# Side-chain replacements in a minibinder against a tautomerase-like protein

The target was the tautomerase cis-CaaD-like domain-containing protein from leotiomyceta.

Target sequence: MPLWLIFHPDGTFEDDASKAAFSADITKYYTRIGLPAFYVVVNFIKMSENTVWVGGEKPKKPFIRITIDHIAVNLPNDDKIYRKAADGLDAVMKPHIDDKGYRSEFHVNETERRLWKIDGLHAPPFGSEEEKTWARDNRASPWEKSSL

Starting binder sequence: SEADAFADHVLDEVNFPPGADGTYDFSYTVHLYFDEGVDKSLSDAEYRALFQLRLDAVQRKHRERRAAQ

Backbone model:
Amino acid sequence: MPLWLIFHPDGTFEDDASKAAFSADITKYYTRIGLPAFYVVVNFIKMSENTVWVGGEKPKKPFIRITIDHIAVNLPNDDKIYRKAADGLDAVMKPHIDDKGYRSEFHVNETERRLWKIDGLHAPPFGSEEEKTWARDNRASPWEKSSL
Amino acid sequence: SEADAFADHVLDEVNFPPGADGTYDFSYTVHLYFDEGVDKSLSDAEYRALFQLRLDAVQRKHRERRAAQ
Repeated sequence: MPLWLIFHPDGTFEDDASKAAFSADITKYYTRIGLPAFYVVVNFIKMSENTVWVGGEKPKKPFIRITIDHIAVNLPNDDKIYRKAADGLDAVMKPHIDDKGYRSEFHVNETERRLWKIDGLHAPPFGSEEEKTWARDNRASPWEKSSL
Repeated sequence: SEADAFADHVLDEVNFPPGADGTYDFSYTVHLYFDEGVDKSLSDAEYRALFQLRLDAVQRKHRERRAAQ
């Protein structure tokens, strides 16, 4: 459901500990609001040297580019709400990016719920008993409309 | 109640879409308001439980306001 694509240069996020720490903070951000932990997918995508260009130049500090897909979540079209959301996501990133001396840019895509499946199943309604079961078990399982 | 007051505040500020059938997730937007005022010393379990009470109140009052239209 939340998908984080973390494009990072060589020399950043090289060890499992740094990936695990960032991934854990991202996961907690969503599980605190009731999403199953396994909905949160984080990909660390290592960029080879000379493949990262910003403003037509190679960055002088490591540059982290993050694309976030929020599947089936559409924020109200309101500037204040968008700023709160962006600030909240930025706060999750800060210990792993800014505090490491890295530069960054991120943006969020919001996508259509009906074009989303996990393990061949449609996800249950938000807040449903079936979603609570998925959260408790930390895995997808069949439910009445899961194959339609 | 505190949950009802919170819900009235959120619904006065936010125009949620009419999708009360589980196709729209209220939780992320409600969280943005909840997190600003919550006691930072709460455990994760306490945070999650309190948030759920607030979210339930928002969803209930949203349905009630729509039924009155």

Every structure and outcome here reflects how a computer model saw the interface, and none was measured in a laboratory.

1. The first mutant carried T29Y, in binder helix 2, where threonine had rested against target P76 and I81. With this replacement, the target was predicted to find the binder a far looser partner. The tyrosine made no lasting target contact, although binder Y33 reached I81. The ring was probably too large for the threonine's niche. The starting design remained the parent sequence.

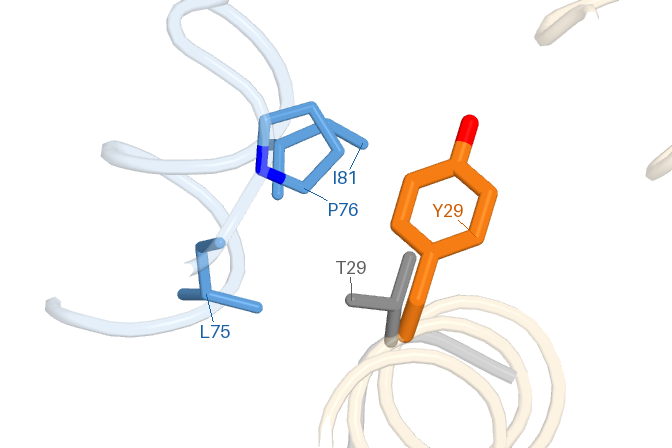
T29Y near target L75, P76 and I81, with the old side chain gray, the new one orange and target residues blue. Here and below, any dashes link polar atoms that lie close in one sampled model; the text counts only contacts that most of the models share.

2. H31M replaced a helix 2 histidine that lay against target Y29 and I33. The modelled interaction gained strength over that of the parent sequence. Methionine kept both contacts and added target R32, while binder R48 lost its packing there. A flexible, nonpolar chain plausibly suited this largely hydrophobic patch better than a polar ring. H31M was carried forward.

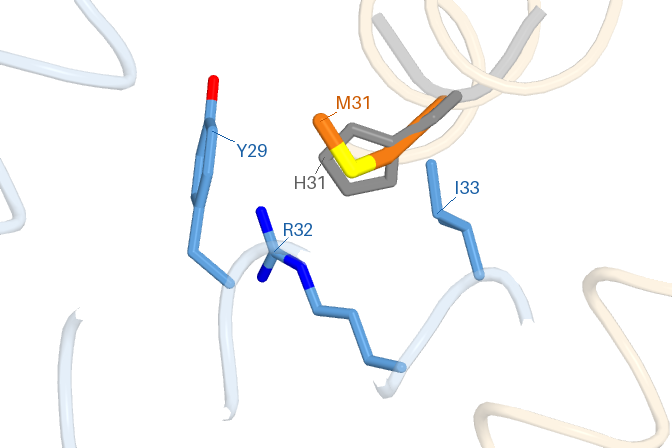
H31M beside target Y29, R32 and I33.

3. Y24A and L32I came together in helix 2, where tyrosine had grazed target N74 and leucine had met K84 and A85. The predicted change in binding was essentially none. Alanine touched target F126, isoleucine kept the leucine's partners and added I81, and binder Y33 also reached I81. Extra contacts evidently did not guarantee a better fit, and neither replacement was kept.

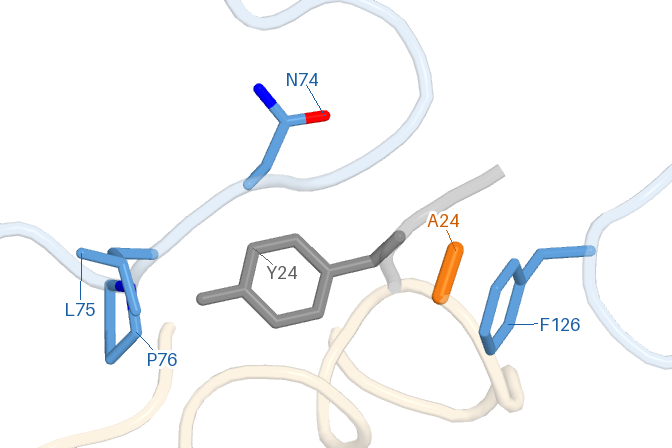
Y24A with target N74, L75, P76 and F126.

4. Y47S and R48Q altered helix 3, where tyrosine had leaned on target R32 and arginine had skimmed T31 through G34. Predicted binding trailed that of the parent sequence. Glutamine hydrogen-bonded to the R32 backbone, but serine held no steady contact. Losing the ring against R32 may have outweighed the new bond, although this mutant could not separate the two effects.

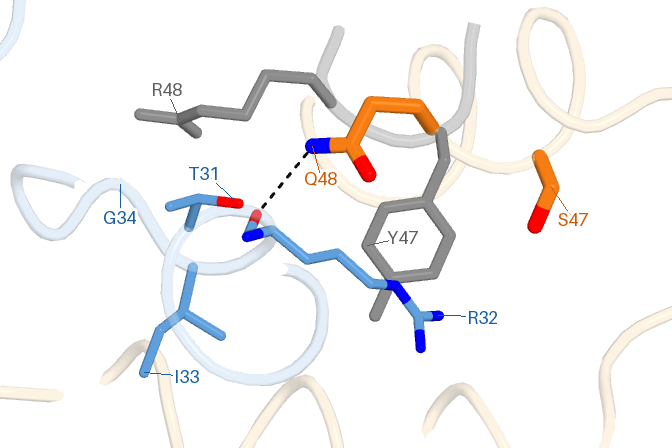
Y47S and R48Q alongside target T31, R32, I33 and G34.

5. Y24T and R48T put threonine at two positions that had only brushed the target, at N74 and at T31 through G34 respectively. The computed expectation was that binding stayed about the same. Binder T24 found no regular partner, T48 hydrogen-bonded to the target R32 backbone, and binder M31 slipped off R32. Neither original side chain seemed essential in this parent sequence, which was retained.

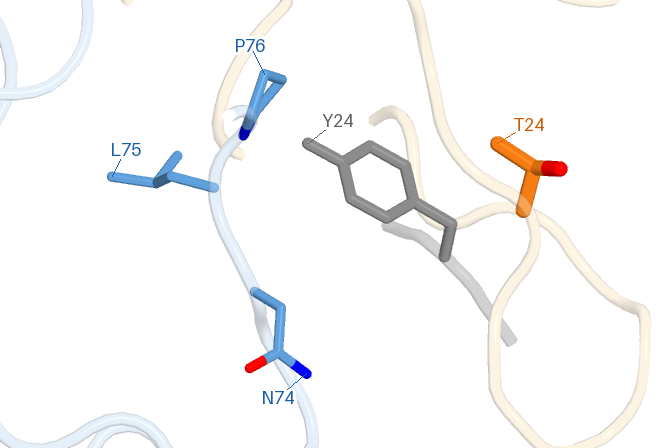
Y24T near target N74, L75 and P76.

6. D25S replaced a helix 2 aspartate that sat against target V73. The target was predicted to find this mutant an essentially unchanged partner. Serine hydrogen-bonded to the target N74 backbone. Meanwhile, target R32 traded its salt bridge with binder D35 for one with D44 and lost contact with binder M31. The gains and losses may have cancelled, and the parent sequence stood.

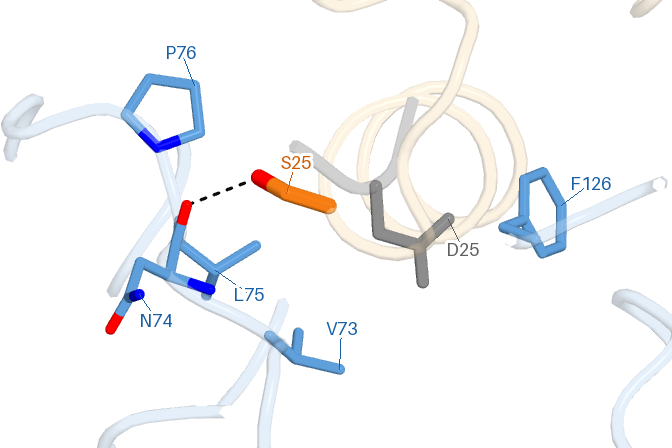
D25S among target V73, N74, L75, P76 and F126.

7. L32W enlarged the helix 2 leucine that contacted target K84 and A85. The modelled interaction lost strength against that of the parent sequence. Tryptophan kept those contacts, added target L75 and I81, and hydrogen-bonded to target Y29. Binder Y28, however, lost its own bond to Y29 and its packing with Y29 and L75, meeting target Y30 and I33 instead. The bulky indole apparently displaced a well-seated neighbour.

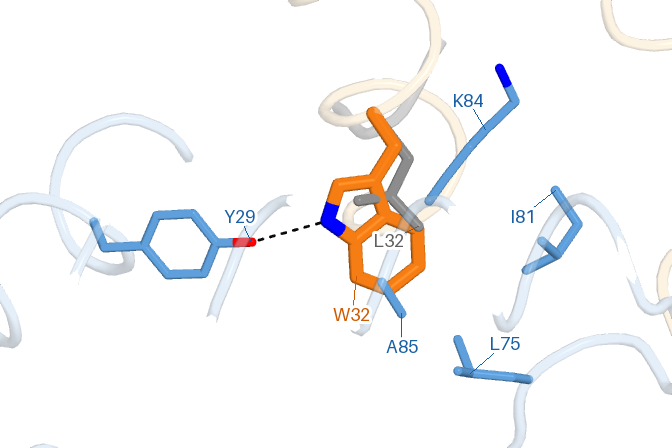
L32W with target Y29, L75, I81, K84 and A85.

8. R48L and F51I changed helix 3, where arginine had lightly touched target T31 through G34 and phenylalanine had covered I33. The predicted change in binding was a decrease. Both new side chains contacted I33, so the contacts alone did not explain the result. Branched chains may have covered this surface less well than a broad ring, but neither replacement was tested alone.

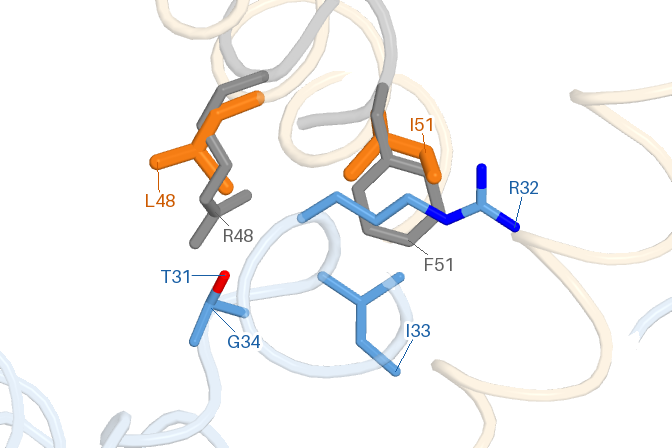
R48L and F51I beside target T31, R32, I33 and G34.

9. D25E lengthened the aspartate next to target V73, while F51A removed the ring over target I33. Predicted binding fell far behind that of the parent sequence. Glutamate touched V73 and N74 and bonded to the N74 backbone, and binder Y47 bonded to target R32. Alanine no longer reached the target, however, and binder V14 and M31 lost target P76 and Y29 respectively. Uncovering I33 was a plausible cause, though D25E could have contributed.

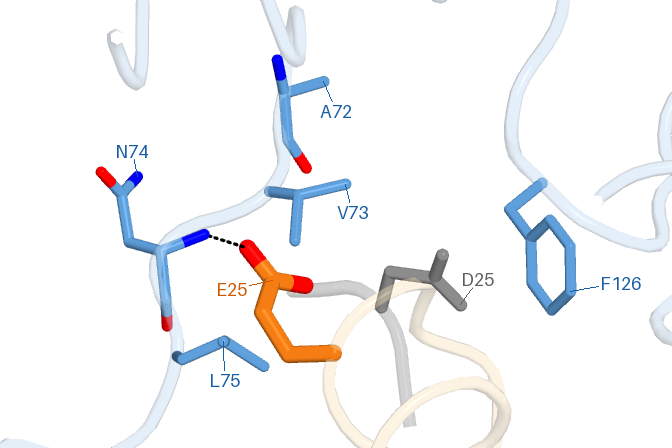
D25E among target A72, V73, N74, L75 and F126.

10. T29I and Y33F each removed a hydroxyl from helix 2, where threonine had met target P76 and I81 and tyrosine had met K84. The computed expectation was weaker binding. Isoleucine kept only P76, while phenylalanine held K84 and picked up I81. As with T29Y, a larger residue at binder position 29 lost I81, suggesting a restricted space, although Y33F might also have mattered.

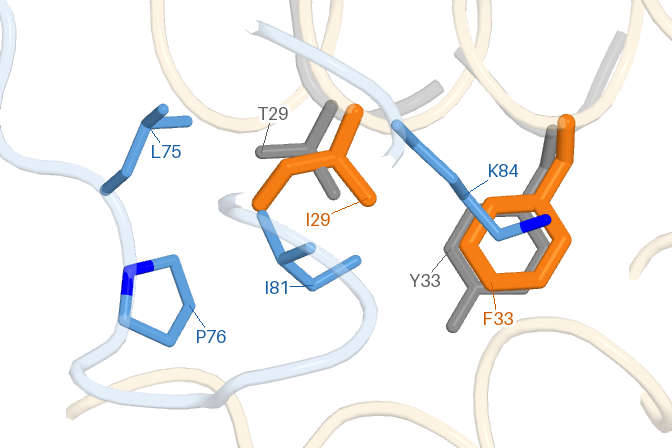
T29I and Y33F near target L75, P76, I81 and K84.

11. Y24Q and D25S replaced the tyrosine grazing target N74 and the aspartate against V73. With both built in, the target was predicted to hold the binder about as tightly as before. Glutamine reached target V73 and F126, and serine again bonded to the N74 backbone. Binder M31 and D35 both let go of target R32, perhaps offsetting those gains. The pair was not adopted.

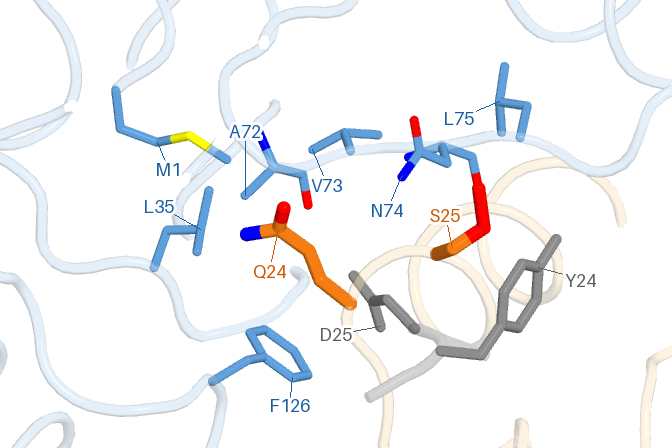
Y24Q and D25S, with the old binder laid onto the new pose, near target residues including V73, N74 and F126.

12. H9R changed a helix 1 residue with no steady target contact, and Y28F changed a helix 2 tyrosine that hydrogen-bonded to target Y29 while nestling among Y29, H70, V73 and L75. The modelled interaction lost strength relative to the parent sequence. Arginine stayed unengaged, and phenylalanine lost the bond and V73, though binder D44 gained packing with target K28. The missing hydroxyl was the likelier cause, but it was not isolated.

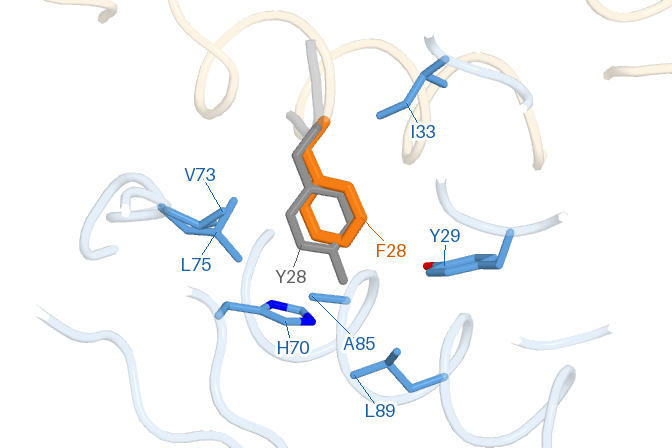
Y28F among target residues including Y29, H70, V73 and L75.

13. D25S was paired with S27A in helix 2, where aspartate had contacted target V73 and serine had scarcely reached I33. The predicted change in binding was an increase. Binder S25 lay against target N74 and bonded to its backbone, while A27 met target F126. Binder Y24 gained target A72, and R48 regained target R32. Since D25S alone had changed little, the small nonpolar alanine probably made the difference, alone or together with S25. Both replacements entered the parent sequence.

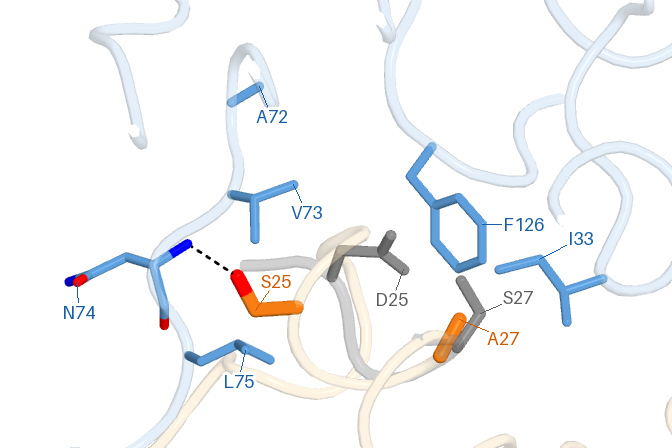
D25S and S27A with target I33, A72, V73, N74, L75 and F126.

14. Y47Q replaced the helix 3 ring lying along target R32. Predicted binding trailed that of the new parent sequence. Glutamine made no lasting contact, although binder R48 formed hydrogen bonds to target T31 and binder F51 reached R32. This single replacement suggested, in agreement with mutant 4, that an aromatic face against the target arginine was worth more than polar bonds nearby.

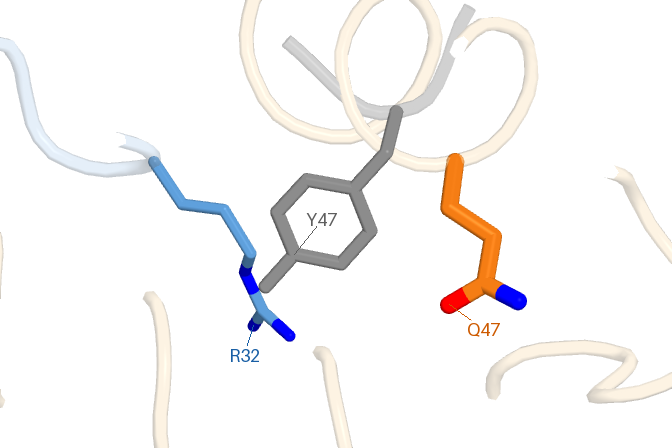
Y47Q beside target R32.

15. D35L and R48Q changed two partners of target R32: a helix 2 aspartate that formed a salt bridge with it and a helix 3 arginine that rested against it. The computed expectation was that the pair weakened binding. Leucine only brushed target Y29 and R32, and glutamine only T31 and R32. Lost charge pairing, lost packing or both could have been responsible.

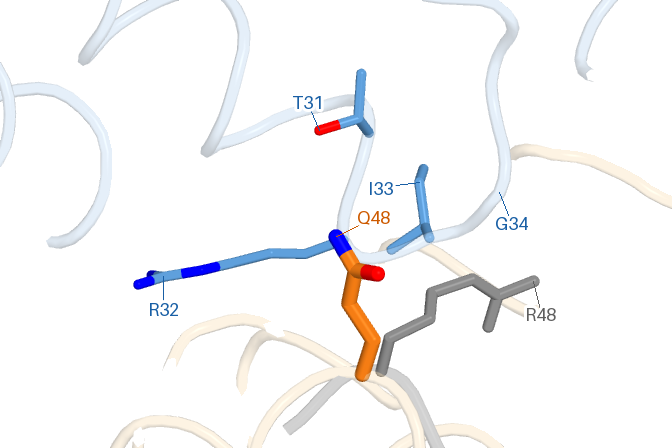
R48Q near target T31, R32, I33 and G34.

16. G37V added a side chain at a helix 2 position with no regular target contact. The target was predicted to find this mutant much the same partner as the parent sequence. Valine also stayed clear of the target, which probably explained the indifference. Glycine was retained.

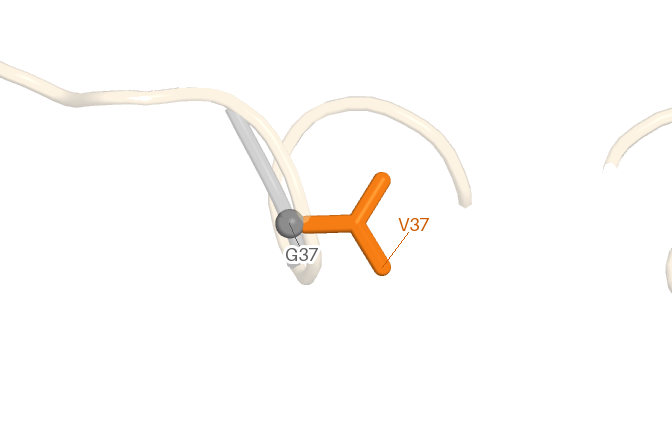
G37V, with no target residue close enough to be drawn.

17. Y24F was combined with H62F. In this parent sequence, binder Y24 lay among target M1, L35, A72, F126 and E131 and hydrogen-bonded to E131, whereas H62 in helix 3 had no steady target contact. The modelled interaction gained strength. Binder F24 kept M1, L35 and F126 and exchanged A72 and E131 for I33 and V73, while F62 remained unengaged. Binder T29 also gained packing against target P76. A ring without a hydroxyl plausibly settled better into this hydrophobic pocket, although an indirect effect of H62F could not be excluded. Both were kept.

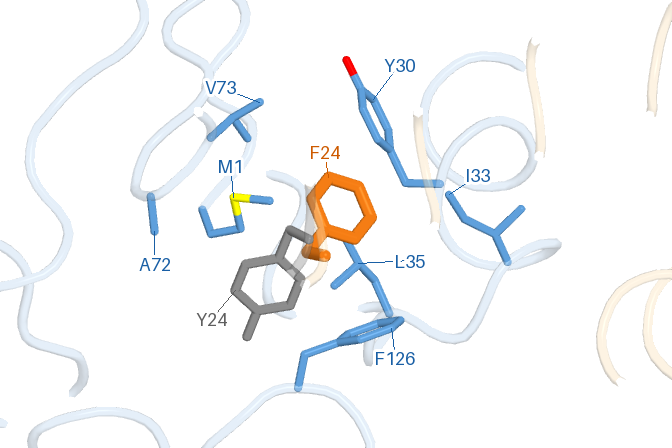
Y24F among target M1, Y30, I33, L35, A72, V73 and F126.

The best design overall was mutant 17, which carried Y24F, D25S, S27A, H31M and H62F. Its predicted binding was far better than that of the starting design, and its interface was modelled with confidence.

Final binder sequence: SEADAFADHVLDEVNFPPGADGTFSFAYTVMLYFDEGVDKSLSDAEYRALFQLRLDAVQRKFRERRAAQ

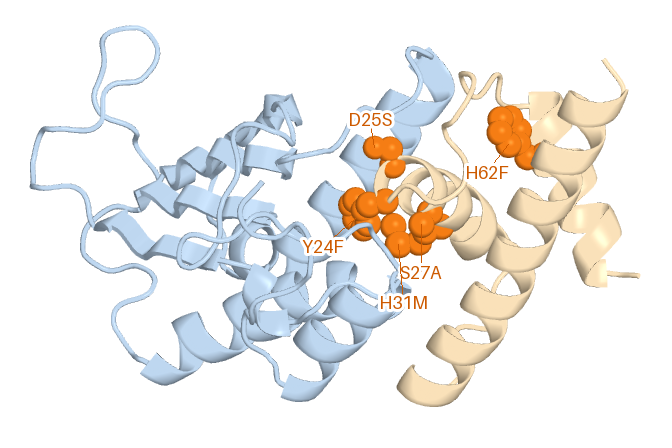
The whole final complex, with the target pale blue, the binder pale orange and side chains that differ from the start as orange spheres.

For this target, the predictions favored a largely nonpolar face on binder helix 2. It placed phenylalanine at position 24 in the pocket around target L35 and F126, alanine at 27 against F126, and methionine at 31 over target Y29 and I33. Polar groups fitted where they had a partner: tyrosine at 28 bonded to target Y29, and serine at 25, favored only alongside A27, bonded to the target N74 backbone. Modest sizes suited the surface formed by target P76, I81, K84 and A85, with threonine at 29 and leucine at 32, supported by binder loop residues V14 and F16.

Around that face, the favored design kept aromatic rings on helix 3, with Y47 against target R32 and F51 against target I33. Its acidic D35, E36 and D44 paired with target R32, K84 and K28 respectively. The predictions disfavored large rings at binder positions 29 and 32, as well as mutants that removed the Y28 hydroxyl, the D35 charge or the rings at 47 and 51, although of those removals only the one at 47 was tested alone.